# Designing a minibinder for a Paxillus DUF4219 protein

The target is a DUF4219 domain-containing protein from Paxillus rubicundulus Ve08.2h10.

Target sequence: MGKYDHIPMLTGLENYHAWRTDMKYALGAEDLWCHVSTGTDPSDPLDFASIKPLPTVIVQPTEAETLAIRKWLVDDIKTKGFIHCFLSTPIRQIVPNDQATTVRAIWDIIGRHYRRKDLSTQFVIRKQLAALRMKDASNASRYVGEHLSL

Starting binder: GAVYLELNLYIYEDDEGNEEVEAHIRLFYDNGNFLDLFLERFLKFPRSPDSAEKIAKAIIEVFEEFKKYQ

Computed backbone of the complex, before any changes:
């Protein structure tokens, strides 16, 4: 019997919040919640985001930088694998499976998919306003302003 | 290599009607073989008239930070 046999498979809205809660605590116990969290909750001293390390010279990382980058990538892959084990087959098919998609982005995709219509015991309503891509900063203020215009 | 910044904007509203803005900023670098994530920045704060300015400033800072690694 495994340590996490109590975590349900995510099947849809009916169990999303129970799954999310159990997953958060399980990832916290593995020291991997930081690969999912954004570090934006000042009331939680353990809510900080693990950010992929960057080499000082992109094409010539030091040995220490290479080890740090590899550690981060391995932990991100572990977190993806862990979450994947608790997704039902239909849900697994909607989750991106490419190298550039971090587990944090996957977590966000899952949350967007089920949180829109869920009025559970915590009344957190999340609405995506924009998914913007930019090649430079020249129009950032205008684009953001247009999407947040009140 | 080409760079791409992805911005995802969200509004959270609590049961009292208080709104928060959340921004997920990711900079990707196309190294010729694959699109590699280089920088991430996450913001979450109460919605206010200066929300767009705060997010735009963060976007500018991300692009400027990437220049240090070129």
């Amino acid at each position: 019997m495994g340590k996490y046999d109590h975590i349900p498979m995510l099947t849809g809205l009916e169990n999303y919040h129970a799954w999310r809660t159990d997953m958060k605590y399980a990832l916290g116990a593995e020291d991997l919640w930081c690969h999912v969290s954004t570090g934006t909750d000042p009331s939680d001293p353990l809510d900080f985001a693990s950010i992929k390390p960057l080499p000082t010279v992109i094409v010539q990382p030091t040995e220490a930088e290479t080890l740090a980058i590899r550690k981060w990538l391995v932990d991100d892959i572990k977190t993806k694998g862990f979450i994947h084990c608790f997704l039902s087959t239909p849900i697994r098919q909607i989750v991106p499976n490419d190298q550039a998609t971090t587990v944090r982005a996957i977590w966000d995709i899952i949350g967007r998919h089920y949180r829109r219509k869920d009025l559970s015991t915590q009344f957190v309503i999340r609405k995506q306003l924009a998914a913007l891509r930019m090649k430079d900063a020249s129009n950032a203020s205008r684009y953001v302003g247009e999407h947040l215009s009140l | 290599g080409a760079v791409y910044l992805e911005l995802n904007l969200y509004i959270y509203e609590d049961d009292e009607g208080n709104e928060e803005v959340e921004a997920h900023i990711r900079l990707f670098y196309d190294n010729g073989n694959f699109l590699d994530l280089f920088l991430e920045r996450f913001l979450k704060f109460p919605r206010s008239p200066d929300s767009a300015e705060k997010i735009a400033k963060a976007i500018i800072e991300v692009f400027e930070e990437f220049k240090k690694y070129q």

Nothing here is measured in a lab: every structure and every outcome is a computed prediction.

## The binder's helix and third strand

Design 1 introduces A52->L and Q70->V. With both installed, the binder is predicted to be equivalent to the start, which stays the incumbent. In the binder's helix, A52 rests against target V144, and leucine keeps that contact while also reaching target L150. Binder position 70, at the chain's end, makes no lasting contact as either residue. The extra hydrophobic contact brings no evident benefit.

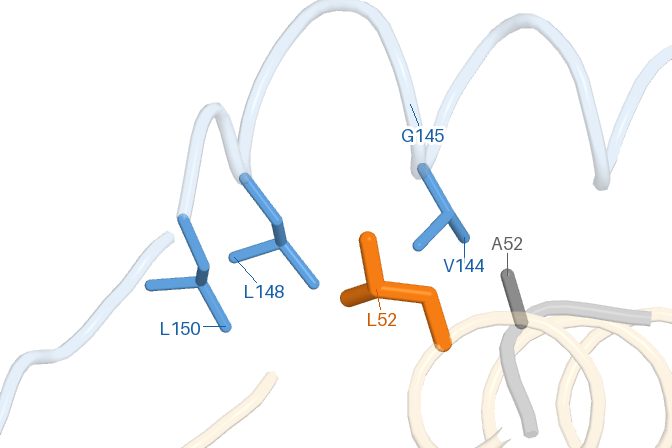
A52->L near target V144, L148 and L150, with the old side chain in gray, the new one in orange and target residues in blue. Dashes in these pictures mark polar contacts in a single prediction; only those that persist from model to model count as bonds in the text.

Design 2 makes F42->Y on the third strand. Predicted binding is improved, and this design becomes the incumbent. Phenylalanine lies against target T38, A49, I51 and R104, whereas tyrosine keeps only T38 and R104. Elsewhere, binder N8 and Y12 gain hydrogen bonds to target R112 and R115, respectively. A ring with a polar tip may suit threonine and arginine neighbours, though no hydrogen bond from the new hydroxyl appears.

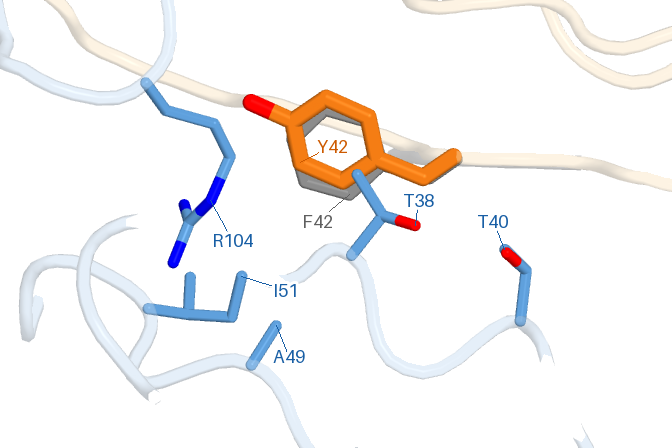
F42->Y among target T38, A49, I51 and R104.

Design 3 combines Y10->D with A52->K. The variant shows far poorer predicted binding and is dropped. Binder Y10, on the first strand, had hydrogen-bonded to target D108 and touched Q122, while binder A52 sat against target V144. No reliable complex emerges to show the new contacts. Aspartate near an acidic residue and lysine on a hydrophobic patch are both plausible liabilities, and this pair cannot separate them.

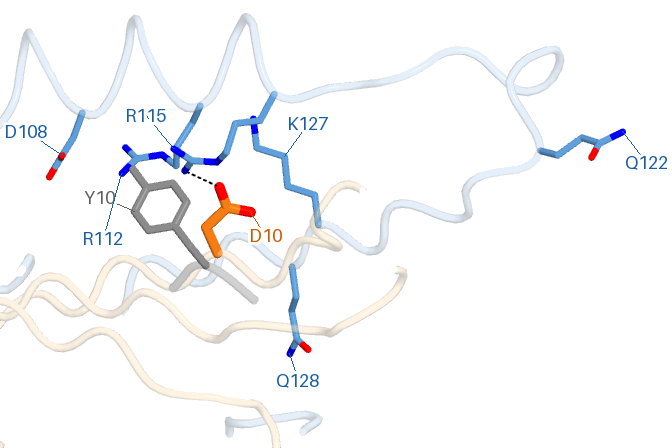
Y10->D with target D108, R112, R115 and Q122.

## The binder's termini and central strands

Design 4 carries Y4->E and Y69->H. With these installed, the model expects a superior binder, and both are carried forward. On the first strand, Y4 had no stable partner, but glutamate forms a salt bridge with target R133. At the helix's end, Y69 lay against target L54 and I58; histidine touches L54 and T56 and makes a backbone-to-backbone hydrogen bond with I58. Binder L9 and I11 lose backbone bonds to the target. Either the charge pairing or the smaller ring's fit against the target loop could account for the gain.

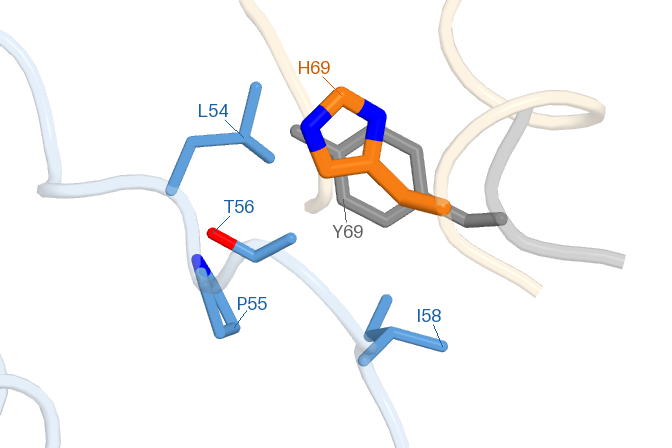
Y69->H beside target L54, P55, T56 and I58.

Design 5 makes H24->N and H69->Y. Computed binding is severely impaired, so the incumbent stands. Binder H24, on the second strand, had pressed against and hydrogen-bonded to target D108, and binder H69 had held the loop around target I58. The variant cannot be placed with confidence. Tyrosine at 69 was compatible with earlier complexes, which casts suspicion on the shorter asparagine at 24 without isolating it.

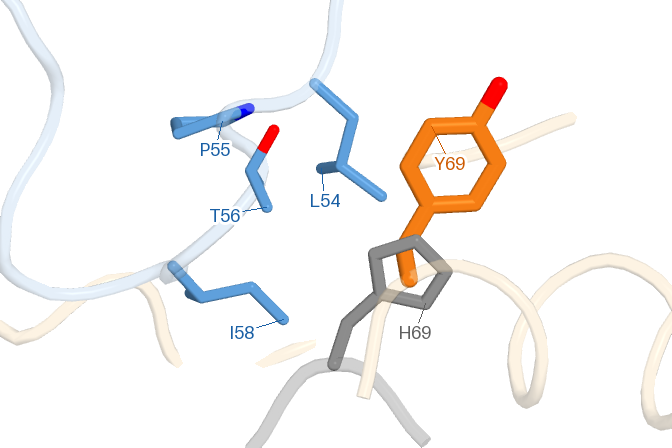
H69->Y beside target L54, P55, T56 and I58.

Design 6 pairs L7->H with F38->A. The variant shows better predicted binding and takes over as the incumbent. On the first strand, L7 had side-chain contact and a backbone hydrogen bond with target L132; histidine lies against target L148 instead. On the third strand, F38 rested on target L54 and I58, which alanine only grazes. The binder shifts, bringing its L39 onto target L54 and its F63 onto target L132, while its Y10 loses the bond to target D108. Removing a bulky ring may let the binder settle differently, but neither mutation can be credited alone.

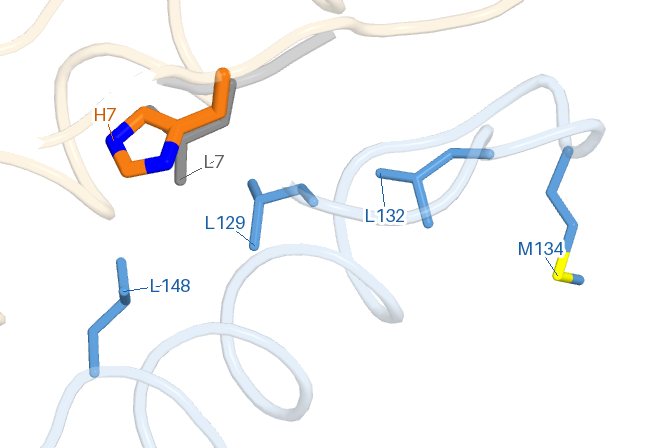
L7->H among target L129, L132, M134 and L148.

## The first strand and the aromatic contacts

Design 7 introduces N8->Q and A52->M. With both in place, the binder is expected to be equivalent, and the incumbent remains. Binder N8 hydrogen-bonds to target R112, whereas the longer glutamine only brushes that area. Methionine at 52 reaches target L150, where alanine had just skimmed V144 and L148. The pose moves, and the loss and gain may offset each other or both be minor.

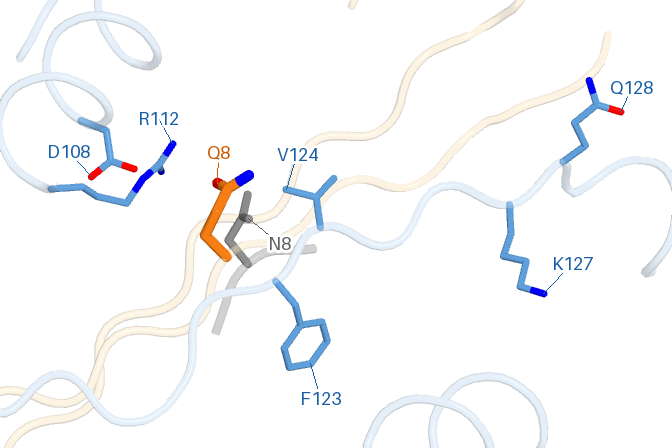
N8->Q near target D108, R112, F123 and V124.

Design 8 makes Y10->D alone. Predicted binding is preserved, and the mutation is not kept. Binder Y10 now leans on and hydrogen-bonds to target R112; in a shifted pose, aspartate forms salt bridges with target R112 and R115. Charge pairing apparently substitutes for the ring. This points toward A52->K as the problem in design 3, although the binder has changed since then.

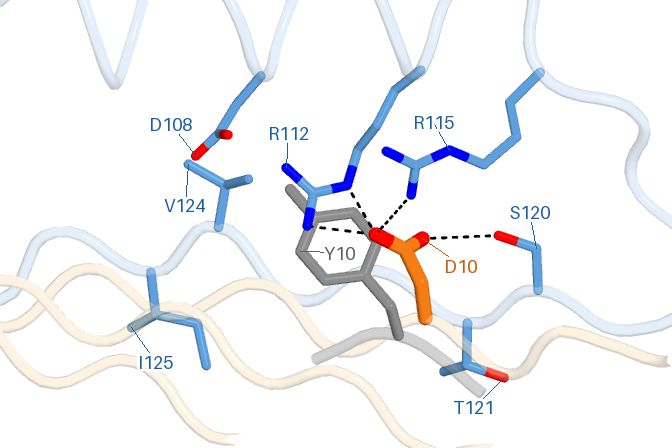
Y10->D near target D108, R112 and R115.

Design 9 combines Y42->T and F66->Y. The variant shows much poorer binding in the model and is discarded. Threonine at 42 keeps target T38 and adds T40 but loses tyrosine's contact with R104. In the binder's helix, either ring at 66 touches target I58. As the pose changes, binder Y12 loses its bond to target R115, and binder E22 pairs with R115 but approaches the like-charged D108. Losing the ring at 42 is a plausible cause, though the hydroxyl added at 66 may contribute.

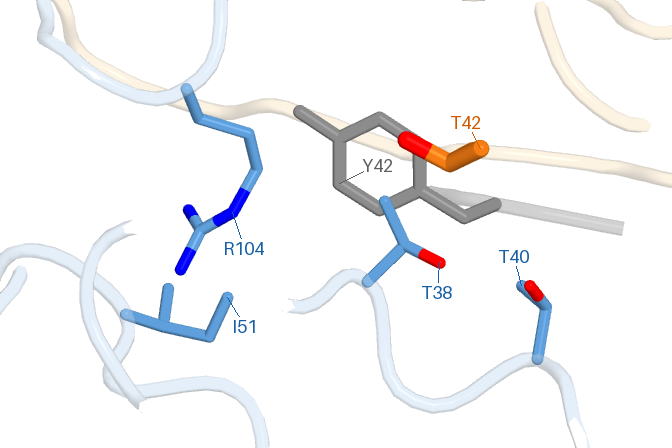
Y42->T among target T38, T40, I51 and R104.

Design 10 carries E4->F and N8->Y. With these installed, the prediction is an equivalent binder, so neither is retained. Binder E4 has no persistent contact in this incumbent, and phenylalanine finds none either. Tyrosine at 8 keeps asparagine's hydrogen bond to target R112 and also lies against that side chain. Position 8 therefore seems to accept polar groups of quite different sizes.

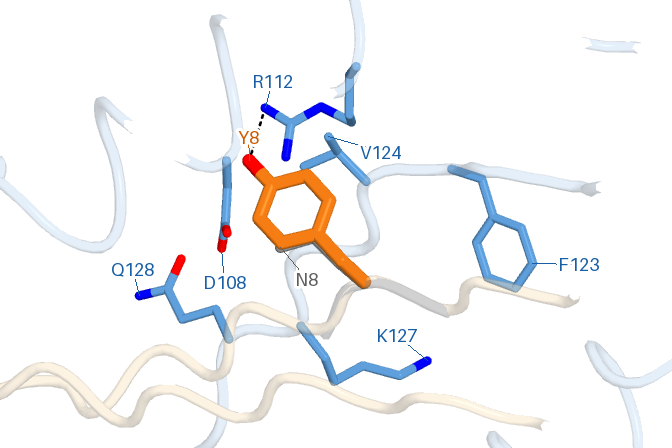
N8->Y near target D108, R112, F123 and V124.

Design 11 makes L5->M and E13->T, both on the first strand. Modelled binding is impaired, and the incumbent stays. Neither original residue has a steady target partner. M5 gains a backbone hydrogen bond with target I125, and T13 a hydrogen bond to target D118. These added contacts do not explain the decline.

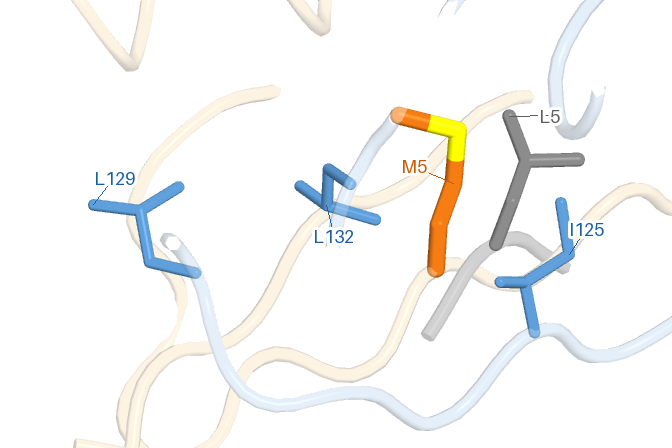
L5->M near target I125, L129 and L132.

Design 12 introduces L5->F and A56->I. The variant shows unchanged predicted binding and is not adopted. Phenylalanine gives binder position 5 a contact with target Y143. In the binder's helix, A56 touches target V144, while isoleucine meets target I125, Q128 and L129 in a rearranged complex. Binder F63 leaves target L132, so the larger side chains seem to exchange one set of contacts for another.

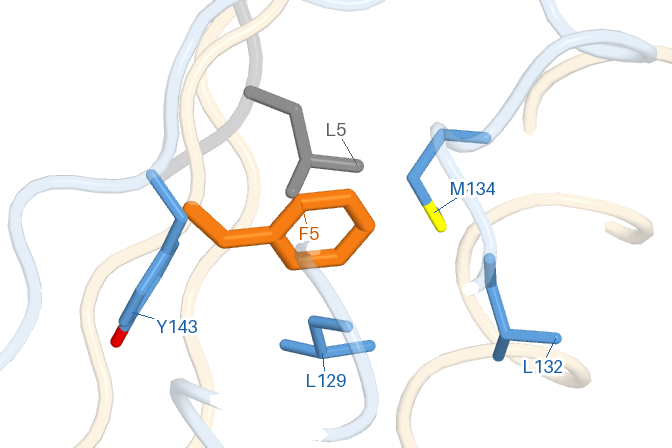
L5->F near target L129, L132, M134 and Y143.

## A binder loop and the outer strands

Design 13 makes D15->H. With histidine installed, the binder is computed to be equivalent, leaving the incumbent in place. Neither residue in this binder loop contacts the target consistently, which probably explains why removing the charge matters so little.

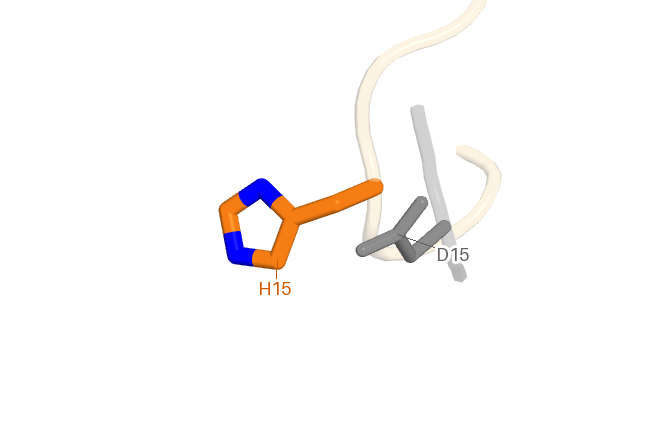
D15->H, with the old binder overlaid on the new pose and no target residue near enough to draw.

Design 14 makes Y42->W. Predicted binding is impaired, and tyrosine stays. Tryptophan touches the same target residues, T38 and R104, but the binder moves: its E40 leaves target I51 and its F63 leaves target L132, while its first strand gains contacts. The larger ring may fit this site less well, so aromatic character alone seems insufficient.

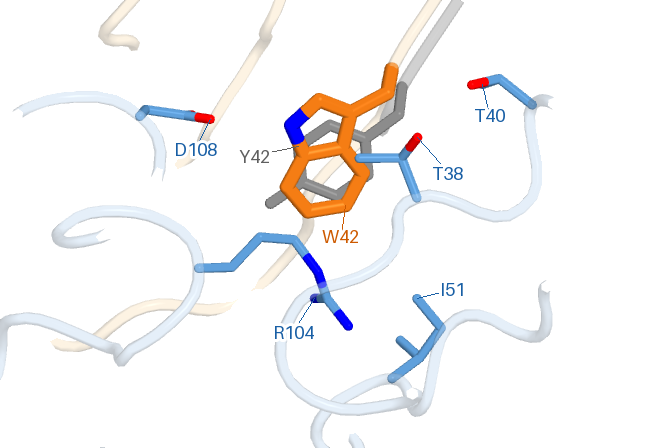
Y42->W among target T38, T40, I51 and R104.

Design 15 makes H7->T. The variant shows unchanged computed binding, and the incumbent remains. Histidine's contact with target L148 gives way to contact and a backbone hydrogen bond with target L132, much as leucine once had. In the shifted pose, binder E4 and E6 form salt bridges with target R133. The first strand appears to have alternative arrangements of similar merit, so histidine is not essential here.

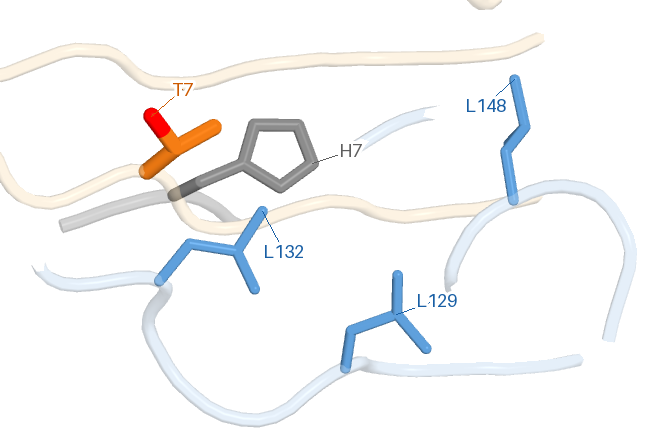
H7->T near target L129, L132 and L148.

Design 16 makes Y42->A. With alanine installed, the model predicts a far inferior binder, and the mutation is dropped. Tyrosine had covered target T38 and R104, and without it no dependable pose is found. A methyl group presumably cannot span that surface. Because this mutation comes alone, it also strengthens the suspicion about Y42->T in design 9.

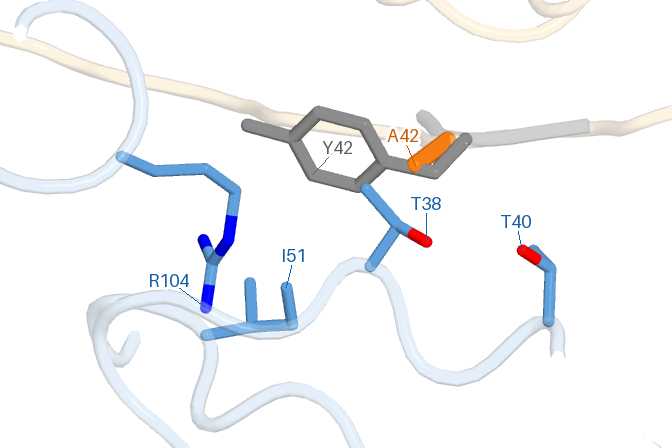
Y42->A among target T38, T40, I51 and R104.

## The whole interface

The best overall is design 6, carrying Y4->E, L7->H, F38->A, F42->Y and Y69->H. It is predicted to bind far better than the start, with a confidently modelled interface.

Final binder: GAVELEHNLYIYEDDEGNEEVEAHIRLFYDNGNFLDLALERYLKFPRSPDSAEKIAKAIIEVFEEFKKHQ

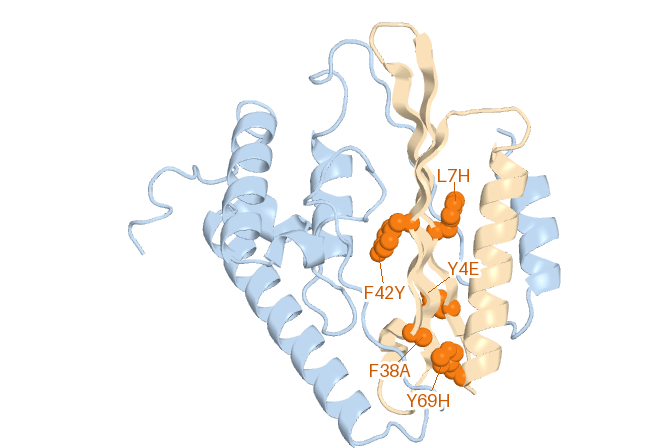
The final complex, with the target in pale blue, the binder in pale orange and side chains that differ from the start as orange spheres.

The predictions most clearly favor tyrosine at binder position 42, against target T38 and R104. Phenylalanine and tryptophan do less well, and alanine far worse. Nearby, binder D36 and E40 form salt bridges with target K52 and R104, though neither is varied here.

Along the target's L54 to I58 loop, the favored design places binder Y29, L39, F66 and H69, with a small residue at 38. Binder H24 and R26 complement target D108, while binder N8, Y10 and Y12 offer hydrogen bonds to target R112 and R115. Positions 8 and 10 tolerate other polar side chains. Nonpolar binder A56, I60 and F63 cover target V144, A137, A140 and L132, but added hydrophobic bulk at 52 or 56 brings no predicted gain in the pairs tried.

The predictions argue against shrinking or enlarging binder Y42 and, less certainly because the mutations come in pairs, against lysine at 52, replacing H24 and H69, or combining L5->M with E13->T.